Student: The target is a creatinase N-terminal domain-containing protein from a marine sediment metagenome: MTTTRQDIRRWIIEGIERGATHVVIMCDTFDYEDYPVYIMPGEDPRDKASHENMQRPMECYDLRMDIDAQLNERRANHWDM

The starting nanobody, numbered sequentially like the target, is: EVQLVESGGGLVQTGGSLRLSCTASGSPISLYRMGWYRQVPGTQYELVAGINPRGNIKYEDSVKGRFTISRDNAKNTLYLQMNSLKPEDTGMYYCAGLRKEIGSYSWGQGTQVTVSS

Computed backbone of the complex, before any changes:
């Protein structure tokens, strides 16, 4: 039901394995399920921050920065390319 | 990437029926959370009905019992059967889809529905 820090860690690990620079945590407000969007080098994470079609961006993690520090924040908002 | 094309709109009298179709190409709609939205010009988009890959369906309260969303995965087509139409149902109707695994979404171009008194 609610996204946990363990869920986010799994998505961050997957993002690192994919070579992503960021992971955006999106919420589908149709069913309130969160899902990751992986931002690849050269892409702008702000292009994925859409509220259309019952979507809501929740957090953005910069995988090039200290991961544990970001996970300790109340809400990660690291949107810089 | 999925491309969506709506059809089936038109002019109909109060109490009449229309069936909207949304034909998809480029990806199977069974993978998408799909929805019908409507807009009167100058207003916000309003969800009319949605269906997710698991088959869960939601309707906006004002259309419950009158509208039915369905999909035909073999034809890659989403439908909206609209019965007992009212002038308040007038608007531009859009098909939209979200595929969560890849963060992909699309909107169609819209089809006009006009309900006369």
């Amino acid at each position: 039901m609610t996204t946990t820090r363990q869920d986010i860690r799994r998505w961050i690990i997957e993002g690192i394995e994919r070579g992503a620079t960021h992971v955006v945590i999106m919420c589908d407000t149709f069913d309130y399920e969160d899902y990751p969007v992986y931002i690849m080098p050269g892409e702008d994470p702000r292009d994925k921050a859409s509220h259309e079609n019952m979507q809501r961006p929740m957090e953005c993690y910069d995988l090039r920065m200290d991961i544990d520090a970001q996970l300790n924040e109340r809400r990660a908002n690291h949107w810089d390319m | 990437e999925v491309q969506l094309v709506e059809s089936g709109g038109g002019l109909v009298q109060t109490g009449g029926s229309l069936r909207l179709s949304c034909t998809a190409s480029g990806s199977p709609i069974s993978l998408y959370r799909m929805g019908w939205y409507r807009q009167v010009p100058g207003t916000q988009y309003e969800l009319v009905a949605g269906i997710n890959p698991r088959g869960n369906i939601k309707y906006e309260d004002s259309v419950k019992g009158r509208f039915t969303i369905s999909r035909d995965n073999a034809k890659n087509t989403l439908y909206l059967q609209m019965n007992s139409l009212k002038p308040e149902d007038t608007g531009m109707y859009y098909c939209a889809g979200l595929r969560k695994e890849i963060g992909s979404y699309s909107w169609g171009q819209g089809t006009q529905v006009t309900v006369s008194s």

Tutor: All structures and outcomes here are computed, and none is confirmed by experiment.

Student: The first step swaps N56L in CDR2 and E101R in CDR3, where the old contacts are unknown because the start has no reliable pose. What is the predicted effect on binding?

Tutor: Positive, and large, so this becomes the working design. Leu56 rests against the target's Phe30, a natural hydrophobic partner, while Arg101 finds no stable contact. Either swap could be responsible.

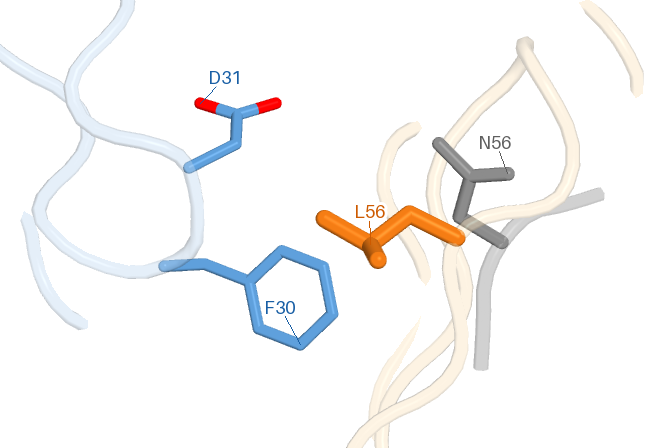
N56L near target Phe30 and Asp31, with the old side chain gray, the new one orange and target residues blue. Only one of the repeated predictions is pictured each time, with dashes for its possible hydrogen bonds; the text goes by what most predictions agree on, which may be fewer bonds.

Student: In CDR2, Gly50 grazes the target's Phe30 and Arg54 forms a salt bridge with its Glu33. Is G50Y with R54L expected to keep, gain or lose binding?

Tutor: Likely to lose a great deal, with no dependable pose left. Leucine cannot form that salt bridge, and tyrosine may not fit where glycine sat.

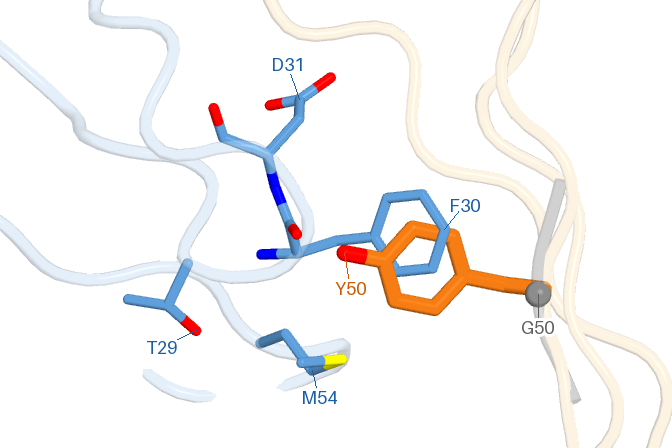
G50Y laid onto the earlier pose, near target Phe30 and Met54.

Student: Next come N52L, K100L and Y105K. On the target, Asn52 touches Phe30 and hydrogen-bonds to Asp31; Lys100 lies against Tyr35 and pairs with Asp28, Asp31 and Glu33; Tyr105 hydrogen-bonds to Ser50. Is predicted binding stronger?

Tutor: No, it weakens sharply and the pose becomes uncertain. Removing a positive charge from that acidic cluster is a plausible cause, though the other swaps may contribute.

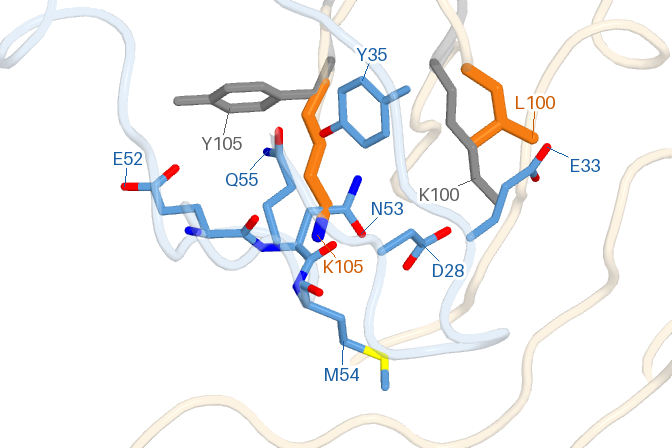
K100L and Y105K laid onto the earlier pose, near target Asp28, Glu33, Tyr35 and Asn53.

Student: Ile51 brushes the target's Phe30, and Leu56 sits against it. Should I expect I51F with L56W to leave binding intact, or change it?

Tutor: Expect a large change for the worse, with no convincing pose. One or both larger rings may crowd the loop around Phe30.

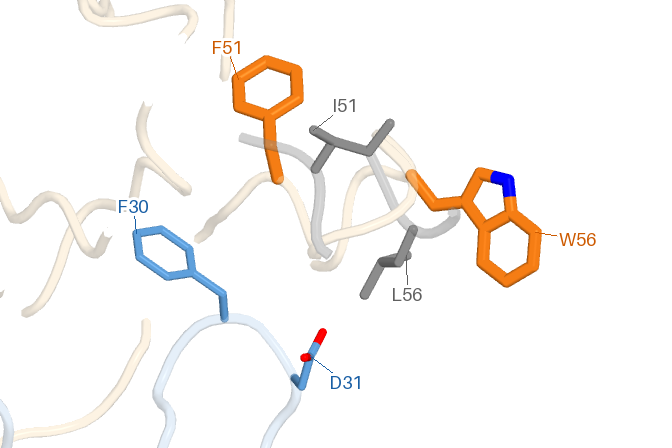
L56W and I51F near target Phe30 and Asp31.

Student: Does Y105W alone, replacing the CDR3 tyrosine that contacts the target's Ser50, leave predicted binding intact?

Tutor: Yes, and it improves it, so we keep it. Trp105 lies against the target's Asn53 and Gln55, and Leu56 now reaches its Asp31. The binder's Arg33 and Tyr37 lose their hydrogen bonds to Asn53, but the broader ring's packing apparently outweighs that.

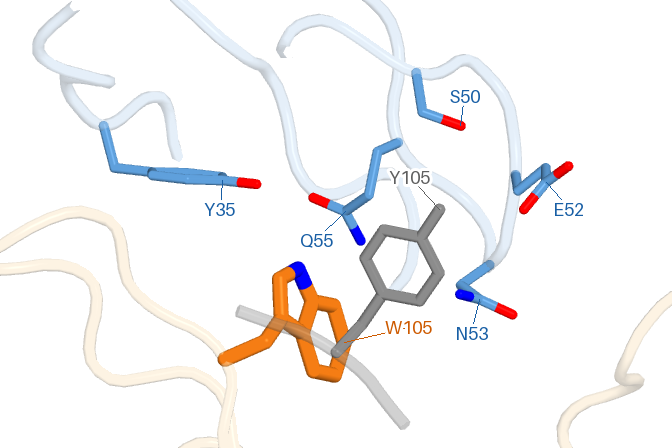
Y105W near target Ser50, Asn53 and Gln55.

Student: Gly50 and Ile51 only skim the target's Phe30, and Arg101 its Pro36. What is the predicted effect of G50S, I51V and R101I together?

Tutor: Strongly negative, and the pose is unresolved. Such light contacts don't explain it, though position 50 may lack room even for serine.

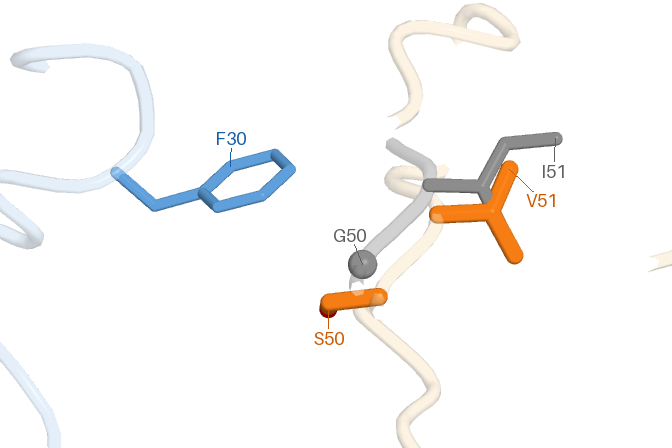
G50S and I51V near target Phe30.

Student: Arg33 in CDR1 bridges to the target's Asp28 and leans on its Phe30. Would R33K, with R101V beside target Pro36, keep, gain or lose binding?

Tutor: Likely to lose binding. Lys33 retains the salt bridge and the packing, and Val101 grazes the target's Pro36 and Tyr38, so the contacts offer no clear reason.

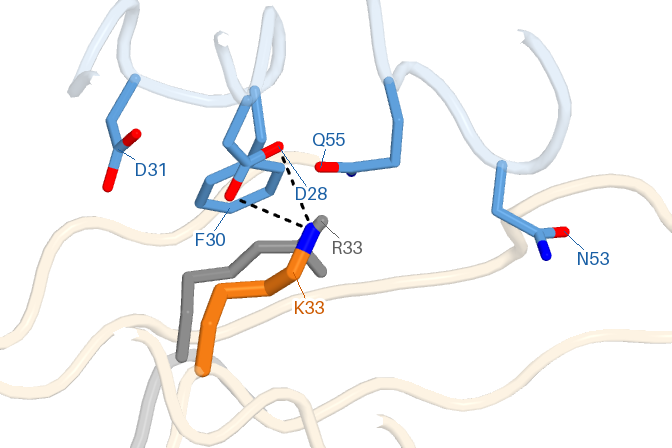
R33K near target Asp28 and Phe30.

Student: Lys58 rests on the target's Phe30 and hydrogen-bonds to its backbone, while the binder's Pro53 and Ser104 have no regular partner. Do P53A, K58R and S104L strengthen predicted binding?

Tutor: No, it roughly matches the working design, which we retain. Arg58 does what lysine did, and Ala53 and Leu104 stay uninvolved, which probably explains the tolerance. Leu56 slips away from target Asp31.

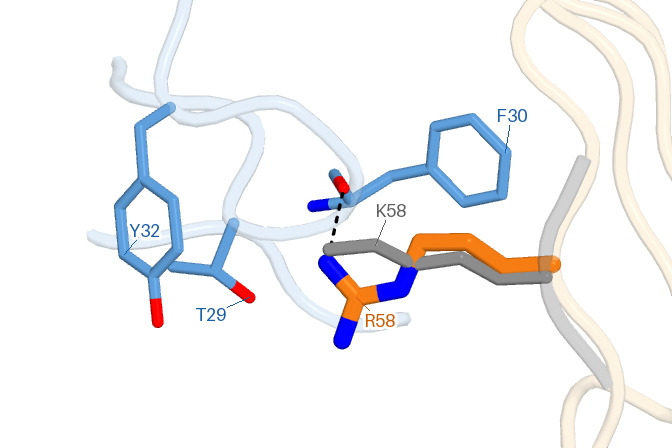
K58R near target Thr29, Phe30 and Tyr32.

Student: On the target, Arg33 holds Asp28 and Phe30, Gly103 skims Tyr35 through Val37, and Trp105 covers Asn53 and Gln55. Should I expect R33N, G103N and W105R to change binding?

Tutor: Yes, much for the worse, with no credible pose predicted. Giving up both a salt bridge and the tryptophan ring could account for it.

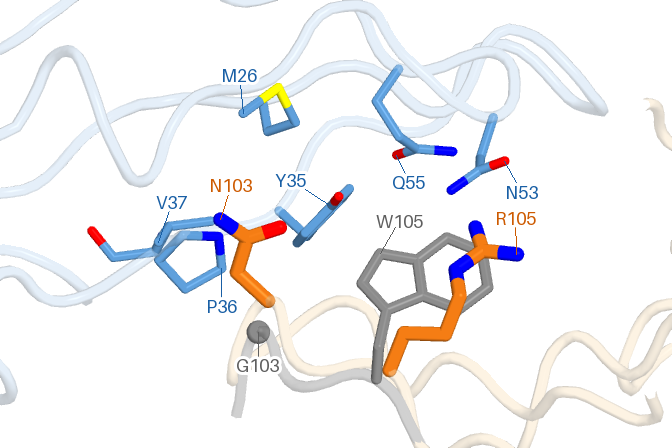
W105R and G103N laid onto the earlier pose, near target Tyr35, Pro36, Asn53 and Gln55.

Student: Ile29 in CDR1 has no lasting contact with the target. Does I29L leave predicted binding intact?

Tutor: Yes, essentially untouched, and the swap is not adopted. Leu29 makes no contact either, so a similar side chain seems to matter little here.

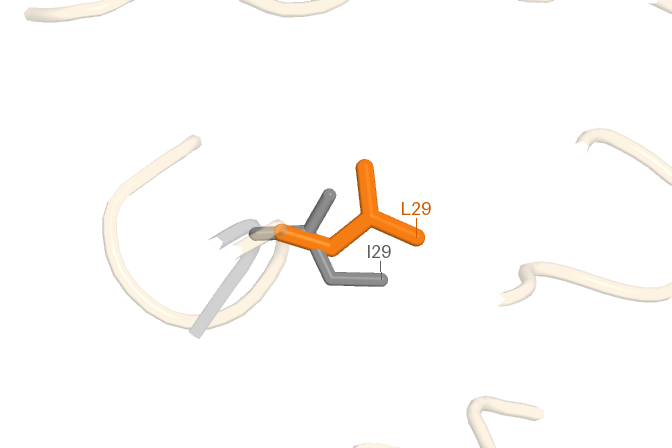
I29L, with no target residue close enough to draw.

Student: On the target, Arg54 pairs with Glu33, Leu98 lies against Asp28 and Tyr35, and Arg101 brushes Pro36. What is the predicted effect of R54M, L98R and R101K?

Tutor: Heavily negative, without a reliable pose. Methionine forfeits the salt bridge, and arginine may fit poorly in leucine's place, but their effects can't be separated.

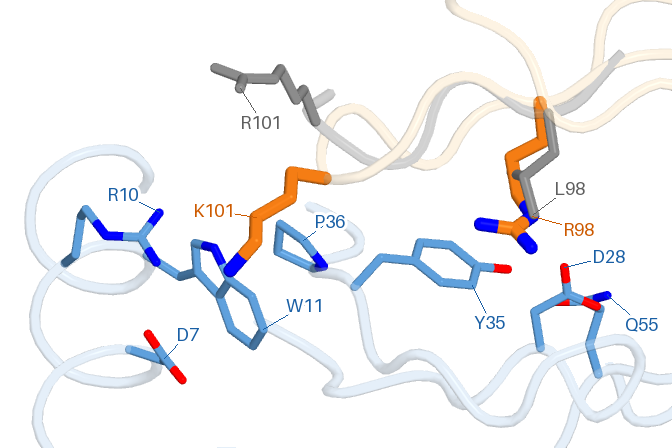
L98R and R101K laid onto the earlier pose, near target Asp28, Tyr35 and Pro36.

Student: Gly103 lightly touches the target's Tyr35, Pro36 and Val37. Is G103D expected to keep, gain or lose binding?

Tutor: Likely to lose binding, even though Asp103 contacts the target's Tyr35 and Val37 and forms a salt bridge with its Lys48. Perhaps the loop needs glycine's flexibility or close approach more than added contacts.

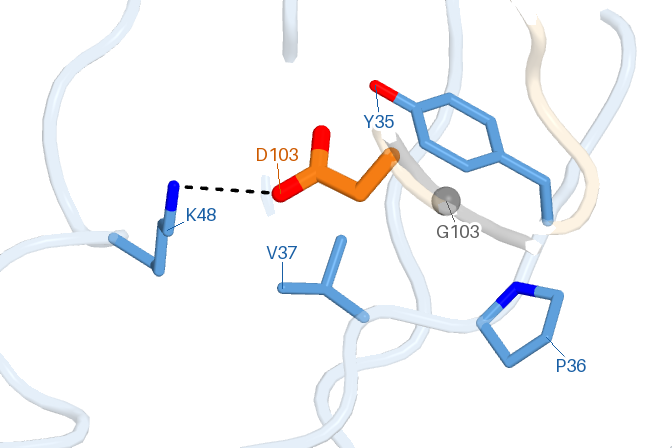
G103D near target Tyr35, Val37 and Lys48.

Student: Does G103R, replacing that same glycine, bring stronger predicted binding?

Tutor: No, it weakens greatly. Arg103 meets the target's Val37 but puts a positive charge near its Lys48. Since both charges lose, the side chain itself is probably a burden, with repulsion adding to it here.

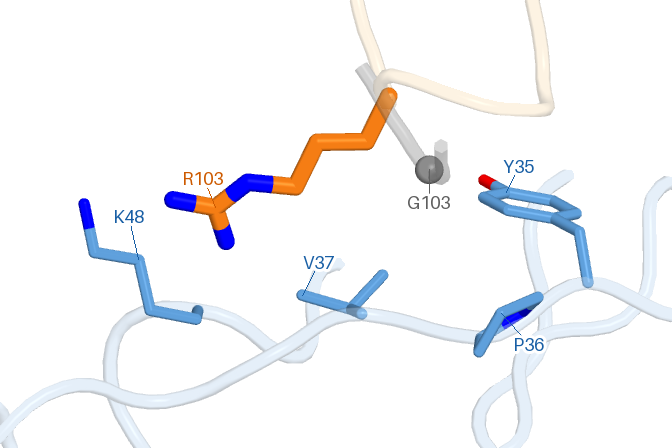
G103R near target Val37 and Lys48.

Student: Ile57 grazes the target's Phe30, and Leu98 sits on its Asp28 and Tyr35. Should I expect I57N with L98I to leave binding intact?

Tutor: Expect a change for the worse. Asn57 still grazes Phe30, but Ile98 keeps only Tyr35. Lys100 loses its bridge to target Glu33 and Leu56 its contact with Asp31, while Trp105 gains target Tyr35 and Arg101's backbone reaches target Trp11. Isoleucine's different branching may shift CDR3 unfavorably.

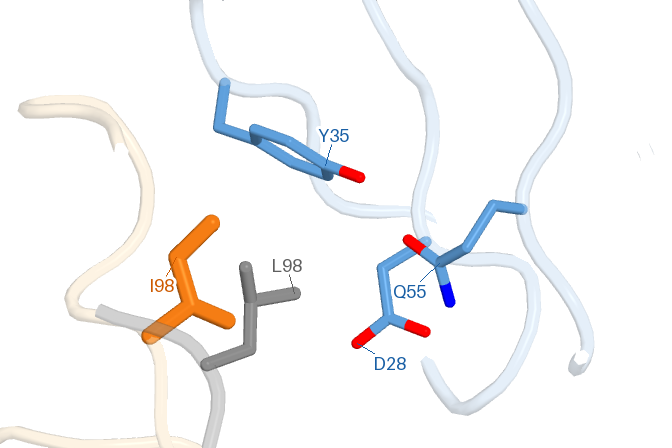
L98I near target Asp28, Tyr35 and Gln55.

Student: Arg33 pairs with the target's Asp28, and both it and Gly50 border its Phe30. Does R33L with G50F leave predicted binding intact?

Tutor: No, it impairs it severely, and no trustworthy pose remains. Lost charge pairing, crowding beside Phe30, or both could be at work.

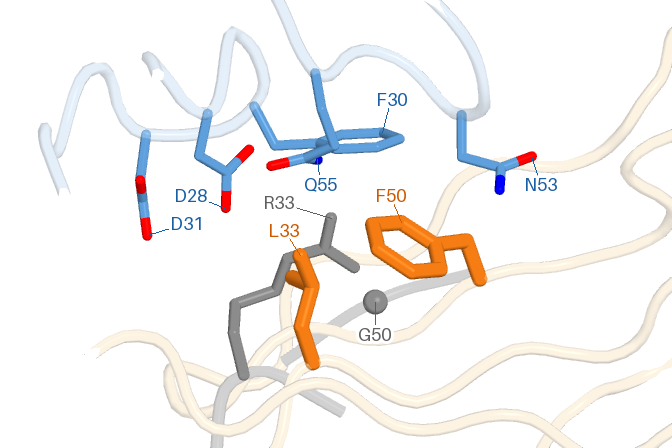
R33L and G50F near target Asp28 and Phe30.

Student: Ile29 and Met34 in CDR1 and Arg99 in CDR3 all lack stable target contacts. What is the predicted effect of I29L, M34I and R99Y?

Tutor: Strongly positive, and all three enter the working design. None engages the target, yet Ile102 now lies against its Tyr38, and Arg101 bridges to Glu14 on its helix, despite nearby Arg18. The swaps may reposition CDR3 indirectly. I29L alone was neutral, which points toward the other two or the combination.

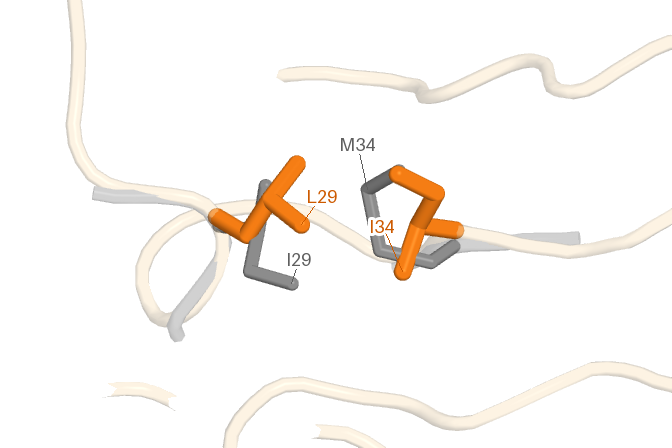
I29L and M34I, with no target residue close enough to draw.

Student: Arg101 and Ile102 now hold the target's Glu14 and Tyr38, and Gly103 makes a backbone-to-backbone hydrogen bond with its Pro36. Would R101M, I102D and G103W keep, gain or lose binding?

Tutor: Likely to lose a lot. Met101 and Asp102 find no firm partners. Trp103 rests on the target's Tyr35 and Pro36, but Lys100 loses its packing against Asp28, Glu33 and Tyr35, suggesting a displaced loop.

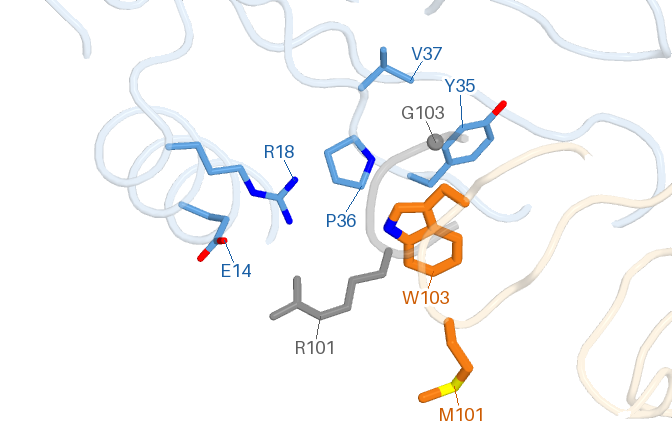
G103W and R101M near target Glu14, Arg18, Tyr35 and Pro36.

Student: Does L98D, replacing the leucine against the target's Asp28 and Tyr35, strengthen predicted binding?

Tutor: No, it falls steeply and the pose becomes unreliable. Aspartate removes hydrophobic packing and would place a negative charge beside Asp28, probably a double cost.

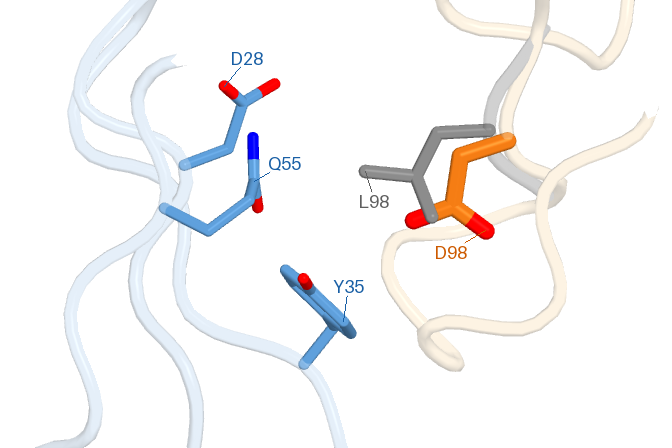
L98D laid onto the earlier pose, near target Asp28 and Tyr35.

Student: Arg101 sits between the target's Glu14 and Arg18, and Gly103 bonds to its Pro36 backbone. Should I expect R101E with G103S to change binding?

Tutor: Expect a large change for the worse. Glu101 loses the Glu14 bridge and only brushes Arg18. Ser103 hydrogen-bonds to the Pro36 backbone and touches Tyr35 and Val37, but Ile102 leaves target Tyr38. Charge reversal and the loss of glycine may both contribute.

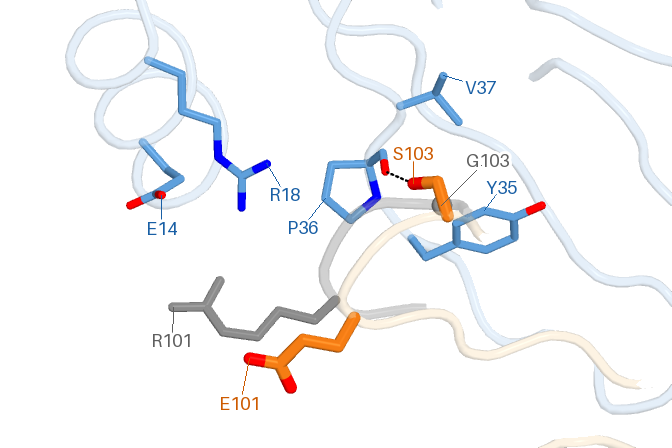
G103S and R101E near target Glu14, Arg18 and Pro36.

Student: Which design comes out best overall?

Tutor: The one carrying I29L, M34I, N56L, R99Y, E101R and Y105W, with a confidently modelled interface and far better predicted binding than the start: EVQLVESGGGLVQTGGSLRLSCTASGSPLSLYRIGWYRQVPGTQYELVAGINPRGLIKYEDSVKGRFTISRDNAKNTLYLQMNSLKPEDTGMYYCAGLYKRIGSWSWGQGTQVTVSS

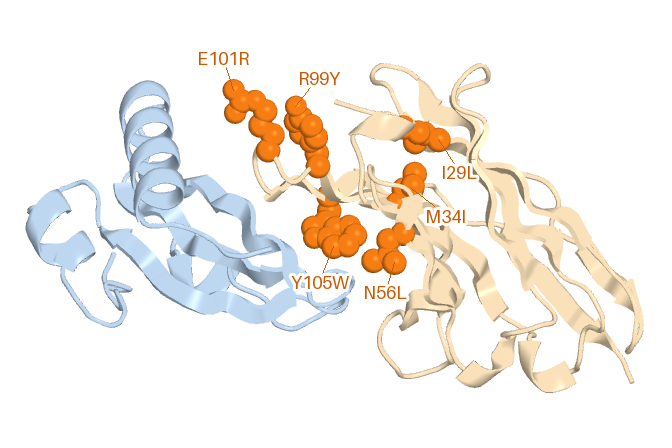
The final complex, with the target pale blue, the binder pale orange and changed side chains as orange spheres.

Student: What does this target want from a binder?

Tutor: The predictions favor positive side chains at binder positions 33, 54 and 100, facing the target's Asp28, Asp31 and Glu33. They favor enclosing its Phe30 with Arg33, Leu47, Asn52, Leu56 and lysine or arginine at 58. In CDR3, they favor Leu98 against target Tyr35, Arg101 toward Glu14, hydrophobic Ile102 on Tyr38, glycine at 103 beside Pro36, and tryptophan at 105 over Asn53 and Gln55. Ile34 and Tyr99 may help from outside the interface.

They disfavor aspartate at 98 and either charge at 103. Less certainly, since these swaps came in groups, avoid side chains at 50, extra bulk at 51 and 56, and stripping the positive charges that face the acidic patch.